# Nanobody design against a DUF1344 domain-containing protein

The target is a DUF1344 domain-containing protein from Phyllobacteriaceae.

Target sequence: MRKYIAATAIVLALASVNGAFAKDLKATVKKVDALTSSVTLDSGQTVKLPAGVKAASLKAGDKVLVTYSTDAAGKTTVQSIKPSK

Starting nanobody, numbered sequentially along the chain: QVQLVESGGGLVQPGGSLRLSCAASGSISSISNMGWYRQAPGKQRELVAHINSDGDTKYADSVKGRFTISRDNAKNTVYLQMNSLKPEDTAVYYCNEESFPPTPGSVGFLNIEESWGQGTQVTVSS

The two are predicted to dock like this:
Amino acid sequence: MRKYIAATAIVLALASVNGAFAKDLKATVKKVDALTSSVTLDSGQTVKLPAGVKAASLKAGDKVLVTYSTDAAGKTTVQSIKPSK
Amino acid sequence: QVQLVESGGGLVQPGGSLRLSCAASGSISSISNMGWYRQAPGKQRELVAHINSDGDTKYADSVKGRFTISRDNAKNTVYLQMNSLKPEDTAVYYCNEESFPPTPGSVGFLNIEESWGQGTQVTVSS
Repeated sequence: MRKYIAATAIVLALASVNGAFAKDLKATVKKVDALTSSVTLDSGQTVKLPAGVKAASLKAGDKVLVTYSTDAAGKTTVQSIKPSK
Repeated sequence: QVQLVESGGGLVQPGGSLRLSCAASGSISSISNMGWYRQAPGKQRELVAHINSDGDTKYADSVKGRFTISRDNAKNTVYLQMNSLKPEDTAVYYCNEESFPPTPGSVGFLNIEESWGQGTQVTVSS
């Protein structure tokens, strides 16, 4: 018998609890690649620019605040990249 | 490889205070993020407080105004000052460090390597 009905509302509530708040990473832009819409951070990681962030708005040497979160599946995604002091 | 050791837990009455410490050793990145998580019996582990390399902080709503995370980079140590403690704060508290290793030749998700302490018990009971 199918047991899928047991926790539909409960599953949604648990997902909300796991994502209490997004975290911030202070980073410096090392490289911008407009062709792939990506940015390499001073950590050495290359991440896809999130929707609404244009490659032309960033340049090497820019200090940025990277907001990230981890979903229920354990994947950590970049939510935003914004100028920082 | 980073190793984390928590201390400062214990038994305290409601309204009391505790200060947790987390000493980090090993290969520590200058851009690492640090945090405190807690896990009460029968509950999922939850992020309580987070501090980035610049000292910017964020807190769970349930602890805002009562808990303060801070770091002393000269000592590679992160603290959690817990004031106005409630029975609901009873949990094992874990220190966490996040590092961001290079990902050669690929564009992807943000890769995070995590290090965790052994946990320190905080019990708030009259």

All structures and outcomes here come from computer predictions of the binding interface, not from measurements.

## N33P

Problem: I'm tempted to drop N33P. Would that mean missing a better predicted binder?

Solution: No, drop it; predicted binding declines. In CDR1, Asn33 hydrogen-bonds to target Tyr68 and the backbone of target Asp24. Proline cannot donate hydrogen bonds and only grazes target Leu25 and Tyr68, which probably explains the decline.

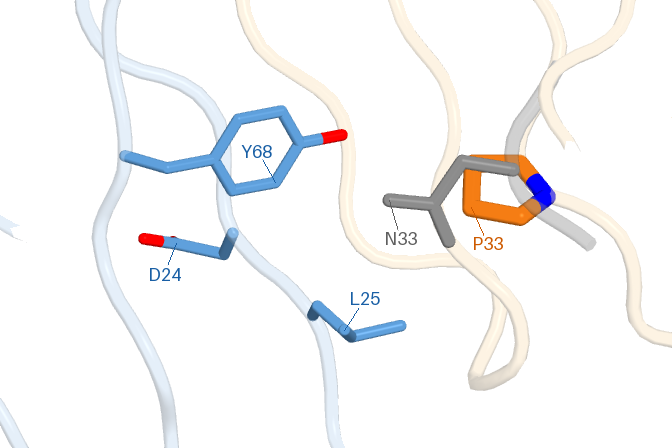
N33P near target Asp24, Leu25 and Tyr68, with the old side chain gray, the new one orange and target residues blue. These views use one predicted model apiece and draw its polar contacts as dashes; only those that persist from model to model count as bonds in the text.

## P101Y

Problem: Is the target predicted to be bound less tightly after P101Y?

Solution: Yes, less tightly. The backbone of CDR3 Pro101 hydrogen-bonds to target Gln45. Tyrosine loses that bond and merely brushes target Ser43 and Gln45, suggesting that proline's rigidity helps position the loop.

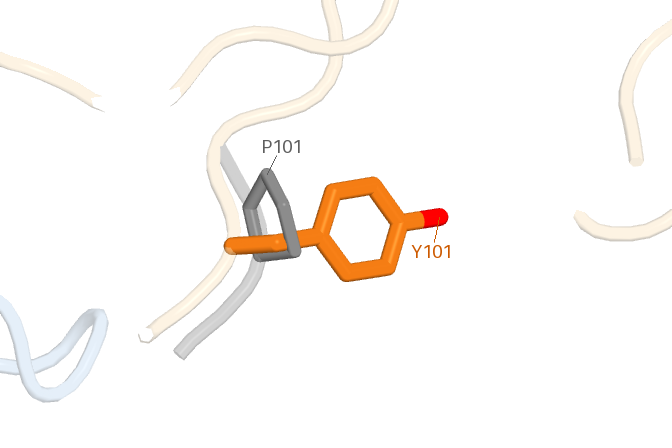
P101Y, with the old binder laid onto the new pose and no target residue close enough to draw.

## N33P, T103G and F109L

Problem: What is the predicted net effect of N33P, T103G and F109L?

Solution: A net loss in predicted binding. Pro33 again forfeits the asparagine's hydrogen bonds. In CDR3, Gly103 trades threonine's packing on target Gln45 for a backbone bond with target Gly44, while Leu109 keeps phenylalanine's contacts with target Lys75 and Thr77. N33P is unfavorable alone, so it may mask the other replacements' effects.

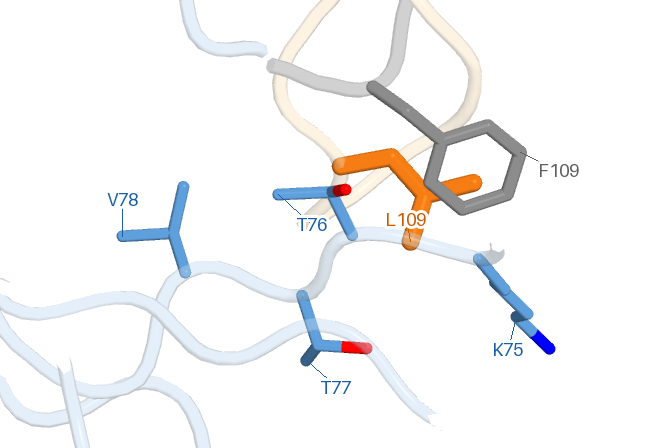
F109L beside target Lys75, Thr76, Thr77 and Val78.

## T103Q

Problem: Does the T103Q candidate retain less predicted affinity than the best design so far?

Solution: No, it retains about the same. Thr103 rests against target Gln45, whereas glutamine hardly reaches target Gly44 and Gln45. The threonine's packing therefore seems dispensable, but with no gain, the starting design stays.

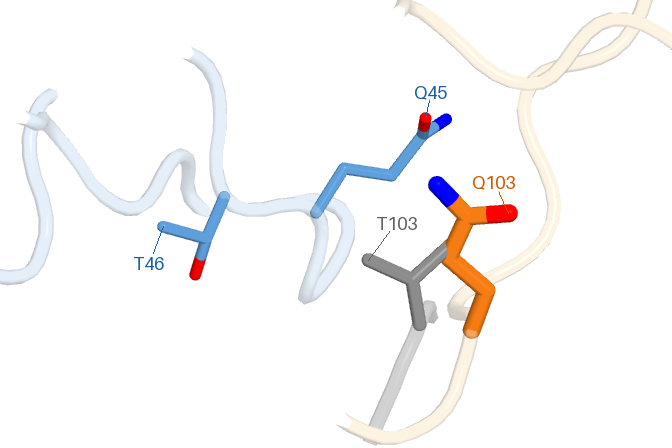
T103Q beside target Gln45 and Thr46.

## F100Y, V107Y and L110M

Problem: Would F100Y, V107Y and L110M together be considered affinity-maturing?

Solution: No, they erode predicted affinity. All lie in CDR3. Tyr100 preserves packing on target Leu25 and Tyr68 and adds a hydrogen bond to the latter. Tyr107 gives up valine's packing on target Ser38, Thr46 and Lys48, and Met110 exchanges target Val47 for Val78. The lost packing may outweigh the new bond, though no replacement is isolated.

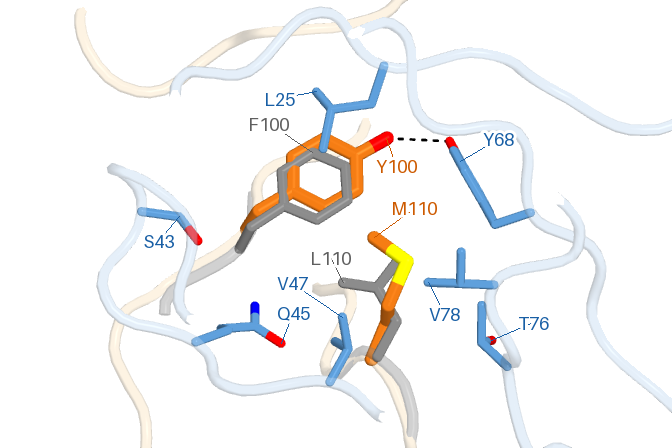
L110M and F100Y among target Leu25, Val47, Tyr68, Thr76 and Val78.

## Y59G, F100R and L110I

Problem: Tell me if combining Y59G, F100R and L110I compromises predicted binding.

Solution: Yes, predicted binding is compromised. CDR2 position 59 only skims target Phe21 before and after, and Ile110 keeps leucine's contacts while adding target Val78. Arg100 leaves target Tyr68, forming a salt bridge with target Asp42 and a hydrogen bond to the target's Lys26 backbone. These may compensate poorly for aromatic packing, but the cause is unresolved.

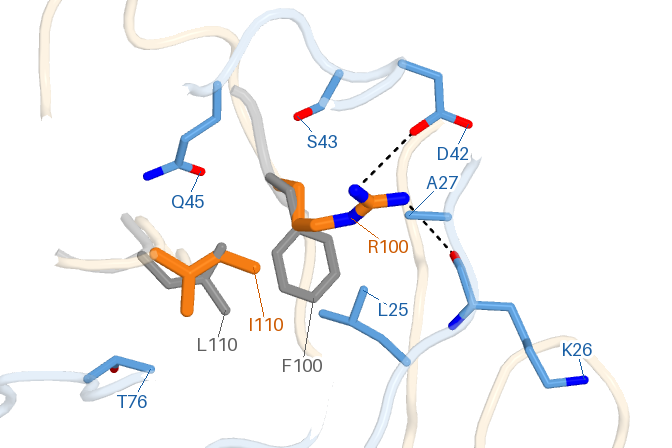
L110I and F100R near target Leu25, Lys26, Asp42, Ser43 and Thr76.

## S53L, F109R and L110F

Problem: If I discard the candidate with S53L, F109R and L110F, am I missing a better predicted binder?

Solution: No, discard it; predicted binding falls. CDR2 Leu53 loses serine's faint contact with target Lys26. Arg109 abandons target Lys75 and Thr77, perhaps repelled by the lysine. Phe110 reaches further, to target Leu25, Val66 and Val78, but loses the backbone bond with target Thr76. Broader hydrophobic contact does not rescue this combination.

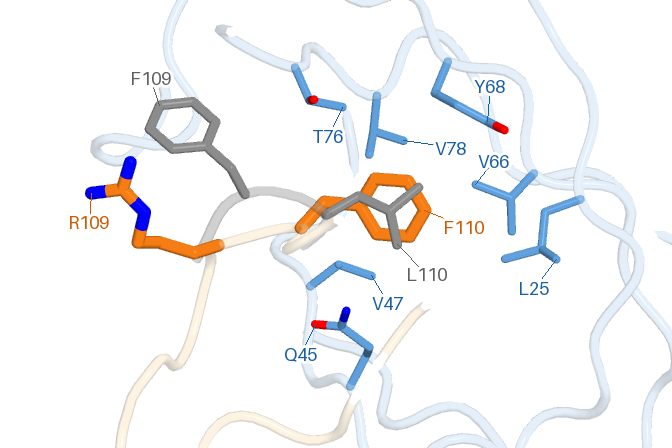
L110F and F109R near target Leu25, Gln45, Val66, Tyr68 and Val78.

## N52G, Y59W and F109I

Problem: Will the modelled grip on the target loosen after N52G, Y59W and F109I?

Solution: Yes, it is predicted to loosen. In CDR2, Gly52 loses asparagine's light contacts with target Asp24, Lys26 and Leu65, and Trp59 stays marginal at target Phe21. Ile109 no longer packs against target Lys75 and Thr77. Its branching near the backbone may fit poorly, although the other replacements could contribute.

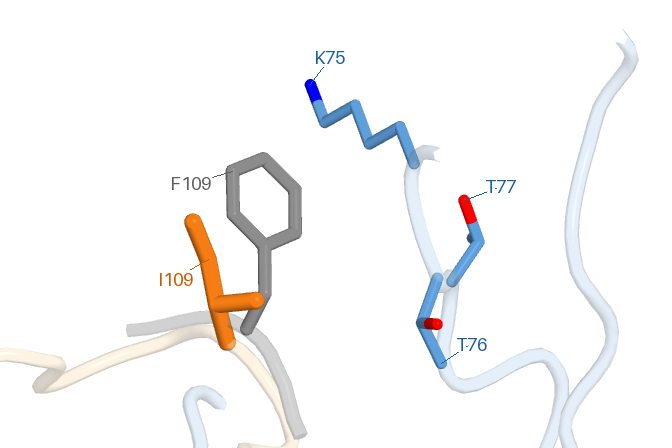
F109I beside target Lys75, Thr76 and Thr77.

## D54Q

Problem: What is the net effect on computed binding when the best design so far receives D54Q?

Solution: A large net loss in computed binding. CDR2 Asp54 forms a salt bridge with target Lys26, whereas neutral glutamine lies against target Leu65. The pose shifts, and framework Tyr37 and Leu47 lose their hold on target Lys23. The charge pair apparently helps orient the whole nanobody.

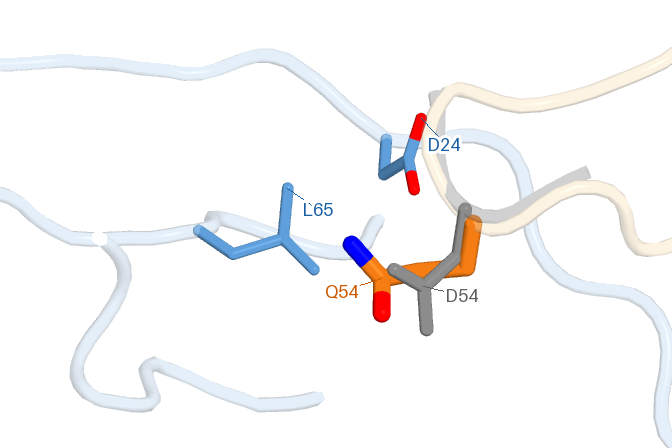
D54Q near target Asp24 and Leu65, with the old binder laid onto the new pose.

## N33F

Problem: Is the N33F candidate expected to retain less affinity than the best design so far?

Solution: Yes, far less is expected. Phenylalanine's ring cannot reproduce Asn33's hydrogen bonds to target Asp24 and Tyr68, and no reliable pose emerges, leaving its contacts unknown. Together with N33P, this suggests that the site needs a compact polar side chain.

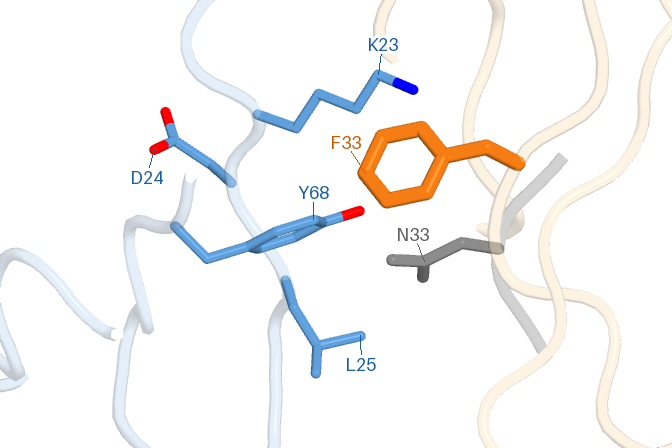
N33F near target Lys23, Asp24, Leu25 and Tyr68.

## S53K, Y59D and S106K

Problem: Would S53K, Y59D and S106K count as an affinity-maturing set?

Solution: No, predicted affinity erodes sharply. Ser53, Tyr59 and CDR3 Ser106 originally make only glancing contact with target Lys26, Phe21 and Thr46, respectively. With all of them charged, the complex cannot be placed with confidence. Lys53 might repel target Lys26, but the earlier contacts do not explain so large a loss.

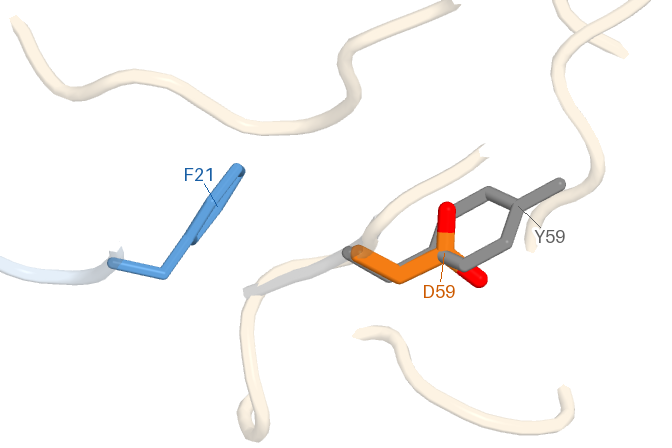
Y59D near target Phe21, with the candidate laid onto the earlier design's pose.

## T103G, F109L and I112V

Problem: Tell me if the combination of T103G, F109L and I112V compromises modelled binding.

Solution: It doesn't; modelled binding strengthens greatly, and this becomes the best design so far. Gly103 exchanges packing on target Gln45 for backbone bonds with target Gly44 and Thr46. Binder Gly105 and Gly108 gain backbone bonds with target Thr46 and Val78, respectively. Leu109 keeps target Lys75 but releases Thr77, while CDR3 Val112 keeps target Thr76 but releases Tyr68.

Smaller side chains plausibly let CDR3 settle against the target's strands. Unlike the earlier candidate with T103G and F109L, this one retains Asn33 and adds I112V, so no single replacement earns the credit.

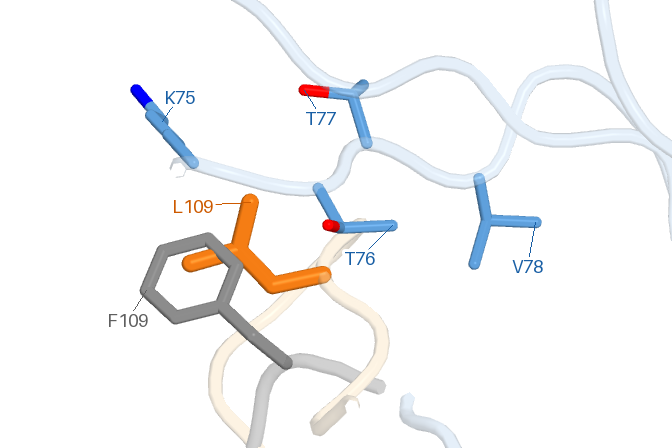
F109L alongside target Lys75, Thr76, Thr77 and Val78.

## G105A

Problem: Suppose I leave out G105A. Would I miss a better predicted binder?

Solution: Yes, keep it; predicted binding improves, and it joins T103G, F109L and I112V in the best design so far. Glycine and alanine make the same backbone bond with target Thr46, so contacts do not explain the gain. The methyl group may steady the loop.

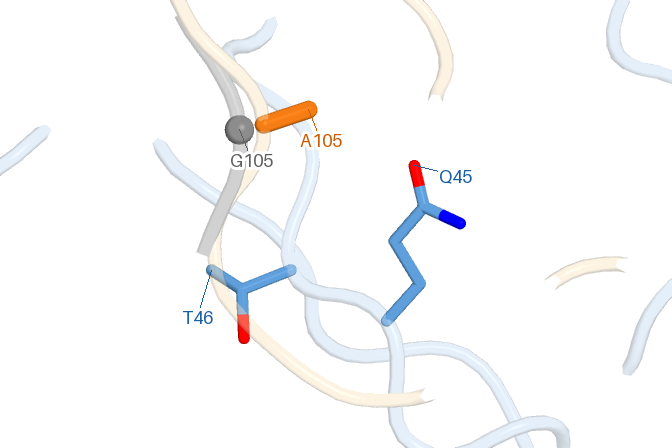
G105A beside target Gln45 and Thr46.

## G108S

Problem: Is the target expected to be held less tightly after G108S?

Solution: Yes, much less tightly in the prediction. Serine loses Gly108's backbone bond with target Val78 and scarcely meets target Lys48. Binder Gly103 also loses its bonds with target Gly44 and Thr46, suggesting that even a small side chain here disturbs the loop.

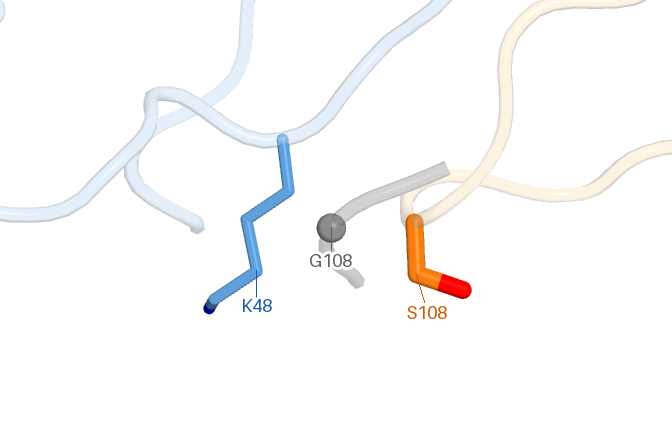
G108S near target Lys48.

## G108N

Problem: What net effect is predicted for G108N?

Solution: A large net loss in predicted binding. Asparagine keeps the backbone bond with target Val78 and packs against target Lys48, but binder Ile31 leaves target Asp42 and Ser43, and binder Pro102 leaves target Gly44. Since serine and asparagine both cost contacts elsewhere, the loop probably depends on glycine's size or backbone freedom.

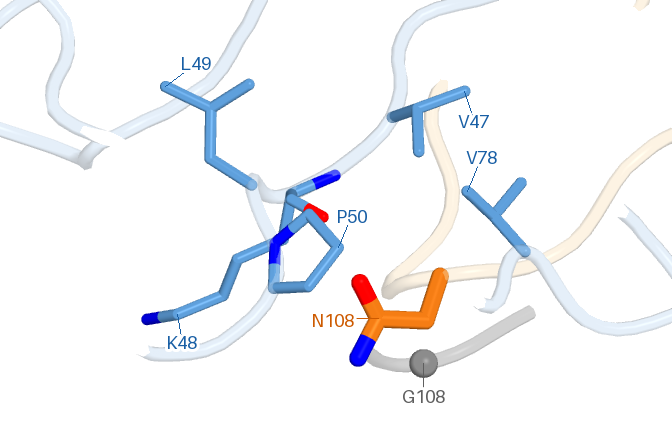
G108N among target Val47, Lys48, Leu49, Pro50 and Val78.

## N52Y

Problem: Does the N52Y candidate retain less computed affinity than the best design so far?

Solution: Yes, far less is computed. Tyrosine turns Asn52's light contacts with target Asp24, Lys26 and Leu65 into packing, and hydrogen-bonds to that aspartate. However, the pose shifts, breaking the hydrogen bonds from binder Asn33 to target Tyr68 and binder Tyr37 to target Lys23. The ring seems to win local contact by displacing established anchors.

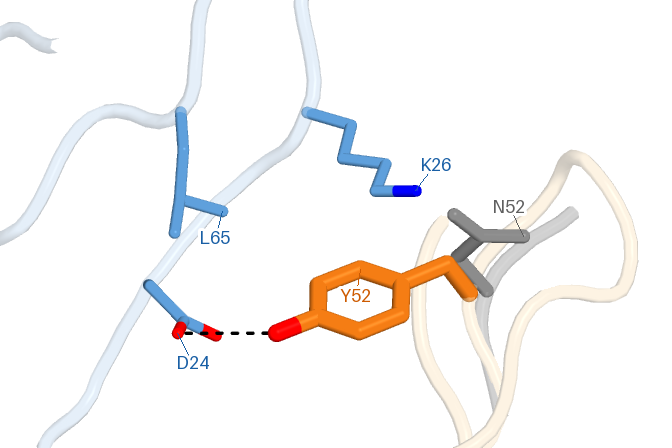
N52Y near target Asp24, Lys26 and Leu65, with the old binder laid onto the new pose.

## G103Y, N111T and V112L

Problem: Would G103Y, N111T and V112L together mature affinity?

Solution: No, they severely erode predicted affinity. Tyr103 loses glycine's backbone bonds with target Gly44 and Thr46. CDR3 Thr111 keeps its backbone hydrogen bond to target Gln45 but loses asparagine's packing there, and Leu112 contacts target Tyr68 instead of Thr76. The pose shifts, possibly through added bulk, though the individual effects cannot be separated.

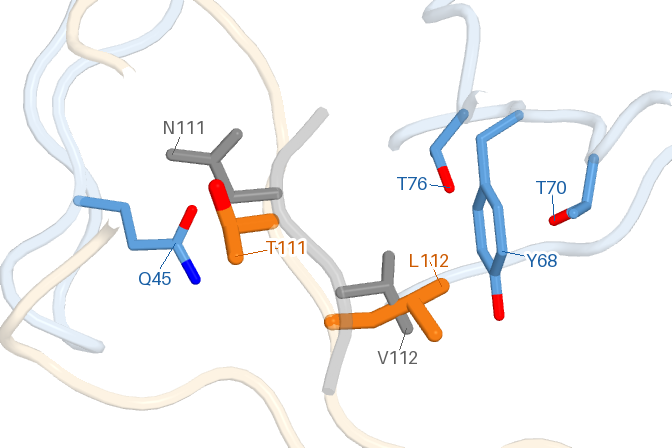
V112L and N111T near target Gln45, Tyr68, Thr70 and Thr76.

## What this target wants from a binder

The best design overall carries T103G, G105A, F109L and I112V, and is predicted to bind far better than the start, with a confidently modelled interface.

Final sequence: QVQLVESGGGLVQPGGSLRLSCAASGSISSISNMGWYRQAPGKQRELVAHINSDGDTKYADSVKGRFTISRDNAKNTVYLQMNSLKPEDTAVYYCNEESFPPGPASVGLLNVEESWGQGTQVTVSS

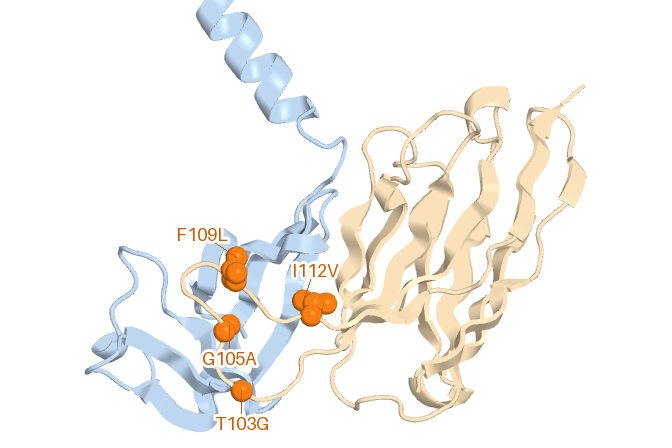
The final complex, with the target pale blue, the binder pale orange and side chains that differ from the start as orange spheres.

The predictions favor a CDR3 that meets the target backbone to backbone: Gly103 with target Gly44 and Thr46, Ala105 with target Thr46, Gly108 with target Val78, and Leu110 with target Thr76. They favor small residues at binder positions 103 and 105, glycine at 108 and proline at 101. Hydrophobic packing comes from binder Phe100, Leu109, Leu110 and Val112 against target Leu25, Tyr68, Lys75 and Thr76.

Elsewhere, the predictions favor polar Asn33 facing target Asp24 and Tyr68, and acidic Asp54 opposite target Lys26. Binder Tyr37 and Glu98 engage target Lys23, binder Lys58 pairs with target Asp24, and binder Leu47, His50 and Ala60 cover target Phe21, although none of these binder residues is varied here.

The predictions argue against nonpolar replacements at binder position 33, removing the charge at 54, a bulky ring at 52, or adding a side chain at 108. Extra local contacts offer no predicted benefit here when they come with the loss of these anchors.